The target was a SnoaL-like domain-containing protein from Mycobacteriaceae.

Target sequence: MTENVVPAGLTALLDALHDHDAERASQHLADDIVLKSPIFADPFTGRGPATAVITHLLKAVDDFDHTDVFGGPDTFAVVLKLRAGDTEVEGVDIVHVNADGKIDAMTVQWRPLPAIVAVQNRLAPAVGVPVLTLTEAH

Starting nanobody, numbered sequentially along the chain: QVQLVETGGGLVQAGGSLRLSCATSGFTAEYYVMGWYRQAPGKERELVASINIRGNTKYADSVKGRFTISRDNAKNTISLEMNSLKPDDTAVYYCNIDGGDDDEEDNWGQGTQVTVSS

All structures and outcomes described here are computed predictions, and none has been checked in an experiment.

## Candidate 1: G100N

The edit G100N, in the binder's CDR3 loop, left predicted binding about the same. Neither glycine nor asparagine made a steady contact with the target, and elsewhere binder Arg54 lost its hydrogen bond to the backbone of target Pro43 at no apparent cost. The starting nanobody remained the template, the best design so far and the basis for the next edit.

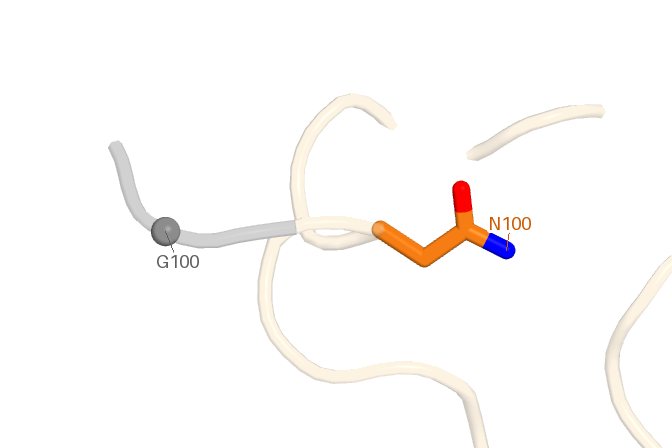
G100N, with the old binder laid onto the new pose, the old residue in gray and the new one in orange; target residues, blue in close-ups, are too distant to appear here. The close-ups each come from a single predicted structure, whose polar contacts are dashed; only those that persist from model to model count as bonds in the text.

## Candidate 2: R54M+D98Q

Combining R54M in CDR2 with D98Q in CDR3 gave a better predicted binder. Met54 gave up arginine's hydrogen bond to the backbone of target Pro43, but stayed against target Phe44 and also reached Pro49. Binder position 98 had no steady contact before or after.

Elsewhere, binder Ile53 also gained contact with Pro49, while binder Val33 traded its packing against target Ala126 for a backbone-to-backbone hydrogen bond and met target Val127. Methionine plausibly suited the nonpolar Phe44 and Pro49 patch better than a charged arginine, although neither edit was tested alone. Both entered the template.

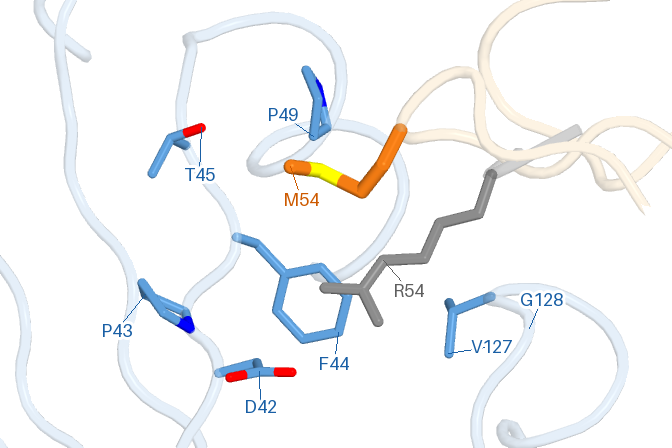
R54M, with target residues including Pro43, Phe44, Pro49 and Val127.

## Candidate 3: I53M

With I53M in CDR2, the nanobody was predicted to bind far worse. Ile53 had nestled among target Phe44, Pro49, Ala52 and Val127, bridging two segments that lie far apart in sequence. The methionine variant could not be placed reliably, so its contacts are unknown. Both side chains are hydrophobic, which suggests that isoleucine's compact, branched shape mattered. The template kept Ile53.

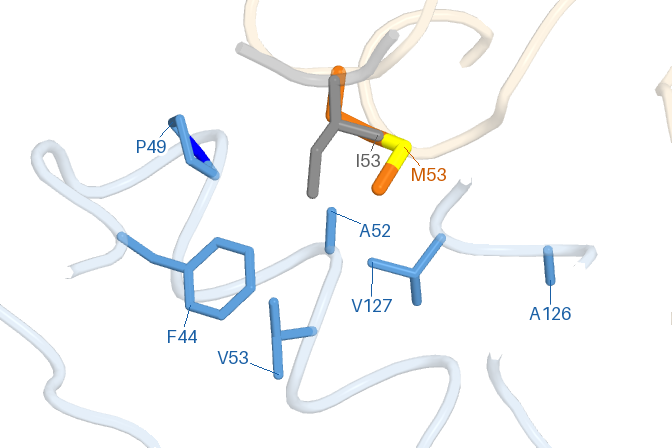
I53M among target Phe44, Pro49, Ala52, Val53, Ala126 and Val127.

## Candidate 4: Y31R

The CDR1 edit Y31R was computed to be strongly unfavorable. Tyr31 had rested against Thr51 and Ala52 on a target helix, with its backbone hydrogen-bonded to target His56. Arginine preserved these contacts and added a salt bridge to target Glu23, so the contacts alone do not explain the loss. Perhaps a flat aromatic ring covered the helix better than a flexible, charged chain could. The edit was dropped.

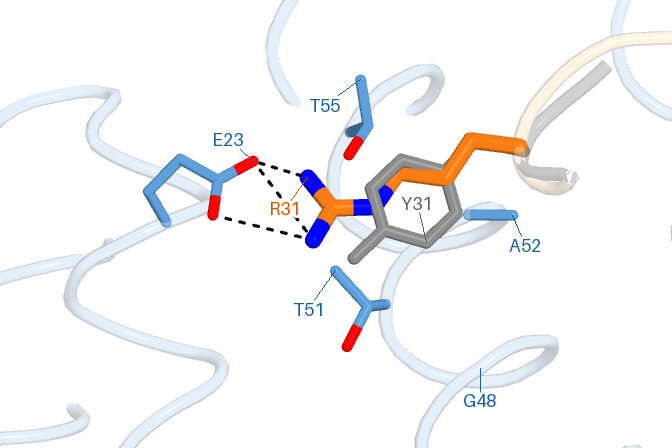
Y31R beside target Glu23, Gly48, Thr51, Ala52 and Thr55.

## Candidate 5: Y31R+G99M

Pairing Y31R with G99M in CDR3 produced a much poorer predicted binder. In the template, Tyr31 lay on the target helix and Gly99 only grazed target Pro125 and Ala126. No dependable arrangement emerged for the variant. Since Y31R had been damaging alone, it may account for this result too, and methionine evidently did not rescue it. Neither edit was kept.

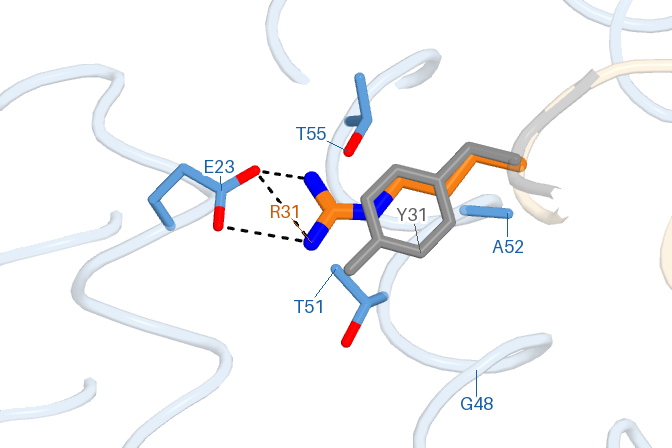
The Y31R edit of this pair, near target Glu23, Thr51, Ala52 and Thr55.

## Candidate 6: Y32S+G99P

Together, Y32S in CDR1 and G99P in CDR3 were expected to hurt binding badly. Tyr32 had leaned against target His56 and hydrogen-bonded to Lys59, whereas the small serine merely brushed target Ala126. Binder Pro99 made only glancing contact with target Pro125.

Binder Asn52 gained a hydrogen bond to the backbone of target Gly128, but binder Val33 lost its backbone bond to Ala126, and Ile53 and Met54 both left target Pro49. Removing the ring or stiffening CDR3 could each have shifted the fit. The template stayed as it was.

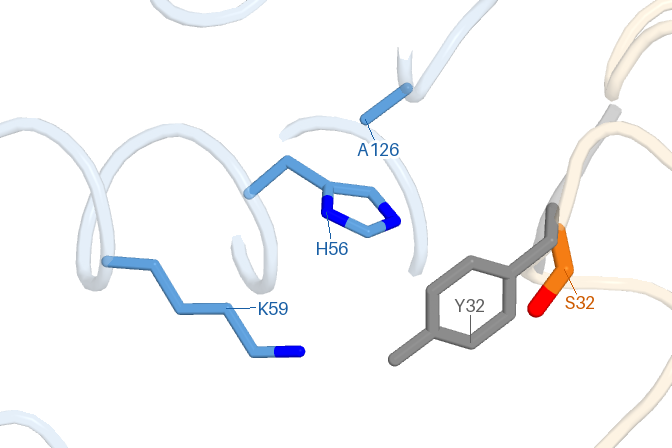
Y32S with target His56, Lys59 and Ala126.

## Candidate 7: I53L+D101N

The candidate carrying I53L+D101N was predicted to bind much worse. Leu53 still touched target Ala52 and Val127, but lacked isoleucine's contacts with Phe44 and Pro49. Position 101, in the binder's CDR3, had no lasting contact in either form. Moving the side-chain branch outward at position 53 probably spoiled the hydrophobic fit, though a contribution from D101N cannot be excluded. Both edits were discarded.

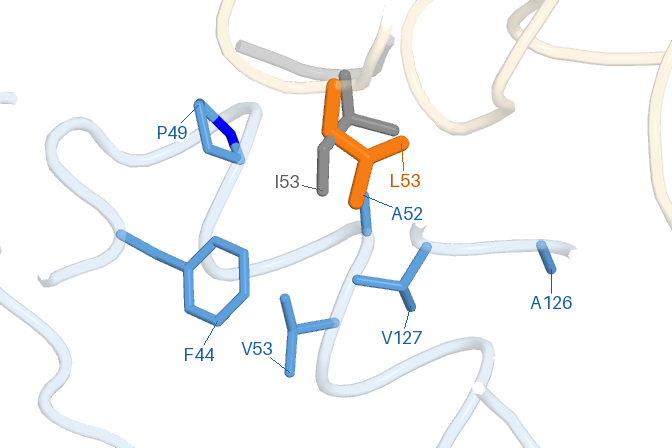
I53L, with target residues including Phe44, Pro49, Ala52 and Val127.

## Candidate 8: G99Q+G100N

The neighboring CDR3 edits G99Q+G100N were computed to be favorable. Gln99, like the glycine before it, only skimmed target Pro125 and Ala126. Asn100, however, settled against Pro125, where Gly100 had made no steady contact.

G100N had made no difference in the starting nanobody, so the gain may have come from Gln99 or from asparagine in its altered surroundings. Replacing adjacent glycines could also have made the loop less floppy. Both edits joined the template.

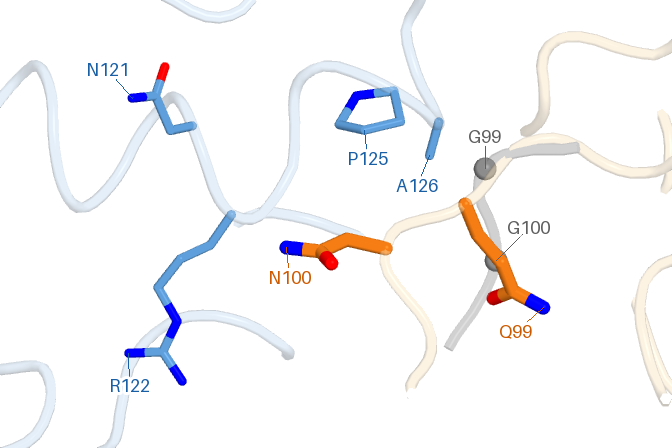
G99Q+G100N alongside target Asn121, Arg122, Pro125 and Ala126.

## Candidate 9: Y31D+Q99K

Introducing Y31D+Q99K made the nanobody a far poorer predicted binder. In the updated template, Tyr31 hydrogen-bonded to target Glu23 and lay across Thr51, Ala52 and Thr55, while binder Gln99 sat at the fringe of the interface. The variant's position was too uncertain to interpret. Aspartate would remove the ring and bring a negative charge near Glu23, a plausible penalty, but its effect was not separated from that of Lys99. The template was unchanged.

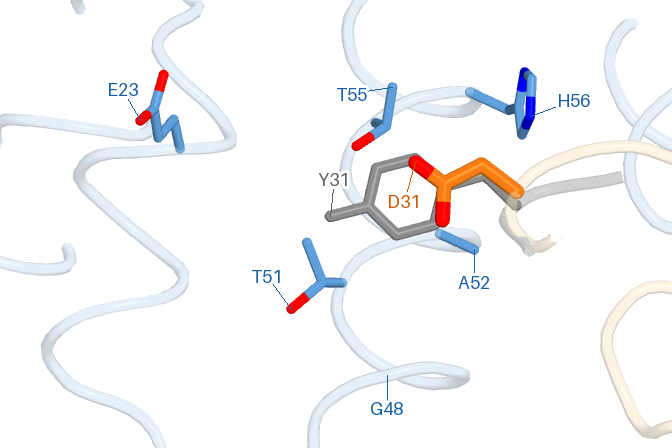
Y31D near target Glu23, Thr51, Ala52, Thr55 and His56.

## Candidate 10: Y31K+N100F

Y31K+N100F was expected to hurt binding severely. The edits replaced the tyrosine facing target Glu23 and the helix, along with the asparagine resting on target Pro125. No trustworthy complex was obtained, leaving the cause unresolved. Lysine could in principle pair with Glu23, but arginine had already shown that such a pairing need not compensate for losing tyrosine. Neither edit was carried forward.

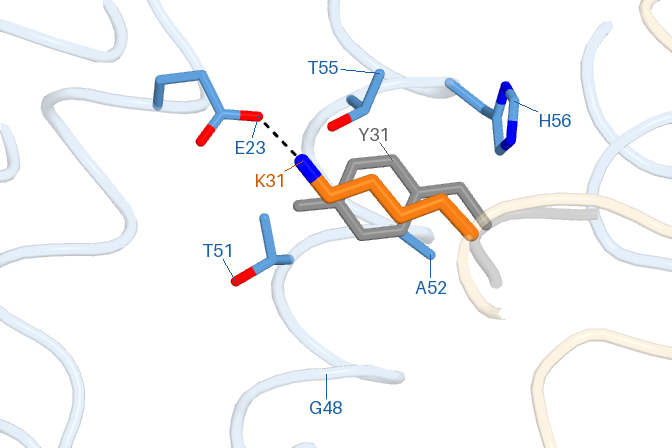
Y31K, with target residues including Glu23, Thr51, Ala52 and His56.

## Candidate 11: V33L

With the CDR1 edit V33L, the nanobody was predicted to bind better. Leu33 kept the backbone-to-backbone hydrogen bond with target Ala126, and its packing moved from Val127 to Gly128. Binder Asn52 now lay against Gly128 and hydrogen-bonded to its backbone, while binder Ile53 gained a backbone-to-backbone bond with Val127.

Some contacts disappeared: binder Tyr31 left target Thr55, Met54 left target Pro49, and Gln98 lost a hydrogen bond to the backbone of target Pro125. The longer side chain seems to have encouraged a closer match along the target's backbone that outweighed these losses. Leu33 became part of the template.

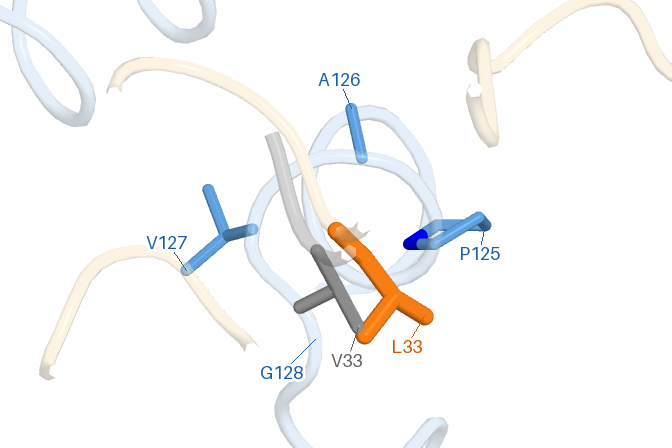
V33L beside target Pro125, Ala126, Val127 and Gly128.

## Candidate 12: Y32R+N100L

The combination Y32R+N100L was computed to be highly unfavorable. In the new template, Tyr32 touched target His56 and Ala126 and hydrogen-bonded to Lys59. Binder Asn100 sat against target Arg122, Leu123 and Ala126, forming hydrogen bonds to the backbones of Arg122 and Ala126.

The variant could not be positioned with confidence. Leucine lacks asparagine's hydrogen-bonding amide, and arginine would put a positive charge near Lys59, so either edit could have contributed. Both were rejected.

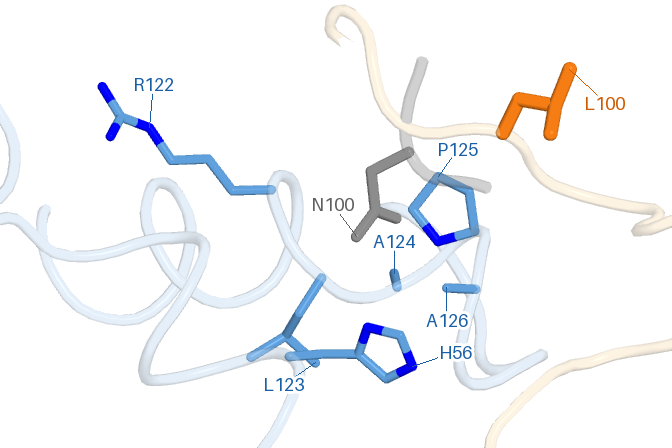
N100L, with the variant laid onto the earlier design's pose, near target His56 and Arg122 through Ala126.

## Candidate 13: N52S+N100L

A much poorer predicted binder resulted from N52S+N100L. In CDR2, the shorter Ser52 lost the hydrogen bond to target Gly128 and only brushed Val127 and Gly128. Binder Leu100 lost asparagine's contacts with target Arg122, Leu123 and Ala126, instead making a backbone hydrogen bond to target Lys59.

Binder Leu33 also shifted its packing from Gly128 to Ala126, Ile53 lost its backbone bond with Val127, and Gln98 parted from target Pro125. The asparagines appear to have helped align this region, although their separate roles were not isolated. The template retained both.

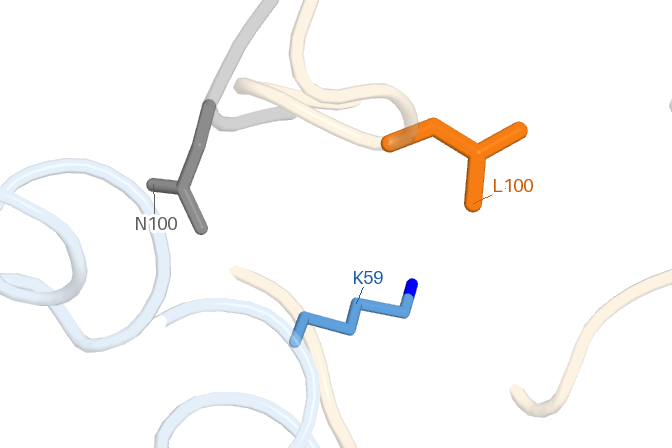
N100L and target Lys59, with the old binder laid onto the new pose.

## Candidate 14: Y31N

On its own, Y31N was expected to hurt binding. Asn31 kept the contact with target Ala52 and the backbone hydrogen bond to His56, but lost both the bond to Glu23 and the packing against Thr51. Asparagine was probably too short to cover the helix and reach Glu23. The setback was clear, though smaller than arginine's on an earlier template, and Tyr31 stayed.

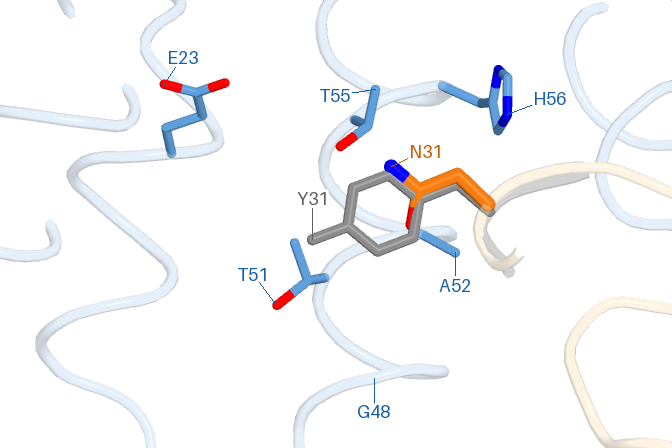
Y31N with target Glu23, Gly48, Thr51, Ala52, Thr55 and His56.

## Candidate 15: Y32L+N100H

The nanobody with Y32L+N100H was predicted to bind far worse. No reliable pose showed what became of Tyr32's contacts with target His56, Lys59 and Ala126, or of Asn100's bonds to the target backbone. Leucine has no hydroxyl to offer Lys59, and histidine presents its polar atoms differently from asparagine, so either change might have been costly. Neither was adopted.

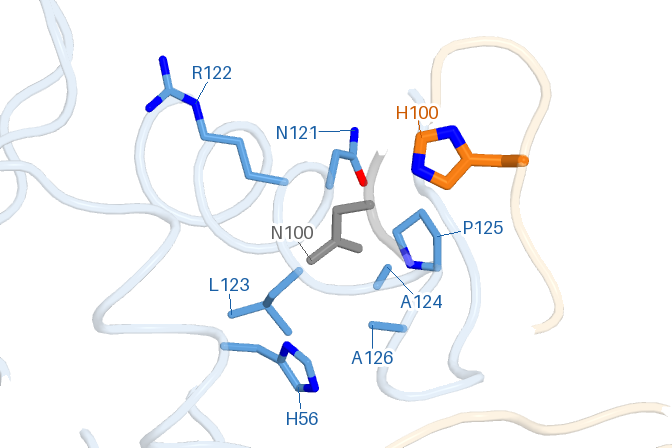
N100H, with the variant laid onto the earlier design's pose, near target His56 and Asn121 through Ala126.

## Candidate 16: Y32W

The single edit Y32W was computed to be very unfavorable. Tyr32 had fitted between target His56 and Ala126 while bonding to Lys59, and the tryptophan variant found no convincing placement. Aromatic character alone was apparently insufficient: tryptophan is bulkier and lacks tyrosine's hydroxyl. The template kept Tyr32.

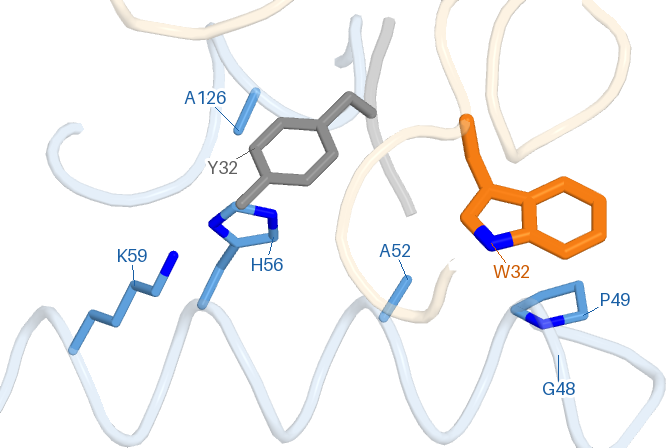
Y32W, with target residues including Ala52, His56, Lys59 and Ala126.

## What the predictions favor

The best design overall was candidate 11, carrying V33L+R54M+D98Q+G99Q+G100N. It was a far better predicted binder than the starting nanobody, and its interface was modelled with moderate confidence.

Final sequence: QVQLVETGGGLVQAGGSLRLSCATSGFTAEYYLMGWYRQAPGKERELVASINIMGNTKYADSVKGRFTISRDNAKNTISLEMNSLKPDDTAVYYCNIQQNDDDEEDNWGQGTQVTVSS

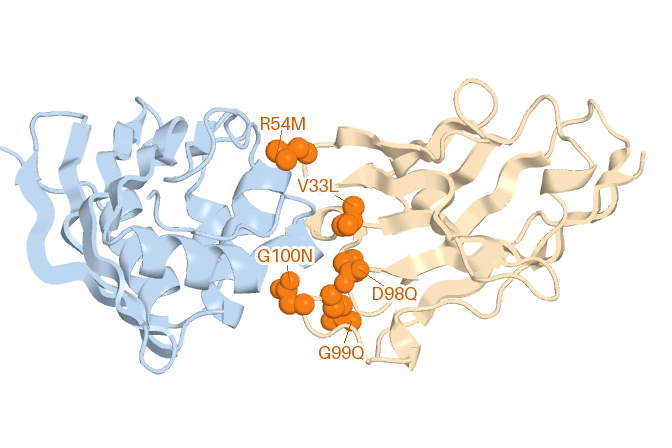
The whole final complex, with the target in pale blue, the binder in pale orange and the side chains that differ from the start as orange spheres.

In CDR1, the predictions favor tyrosine at binder positions 31 and 32, each combining a ring for packing with a hydroxyl for hydrogen bonding. Tyr31 covered target Thr51 and Ala52 and reached Glu23, while Tyr32 met target His56, Ala126 and Lys59. In CDR2, they favor isoleucine at 53 for the hydrophobic patch formed by target Phe44, Ala52 and Val127. Methionine at 54, introduced together with Gln98, supplied a nonpolar neighbor for Phe44.

The target stretch from Arg122 to Gly128 appears to want partners for its backbone. Binder Asn52 and Asn100 provided hydrogen bonds there, as did the main chain of Leu33 and Ile53, with Gln98 resting against target Pro125. Leucine was preferred to valine at 33.

The predictions argue against replacing either tyrosine, even to gain a salt bridge or a larger ring, and against treating other hydrophobic residues as equivalent to Ile53. Hydrophobic or aromatic residues at 100 and serine at 52 also look best avoided, although that evidence came only from paired edits.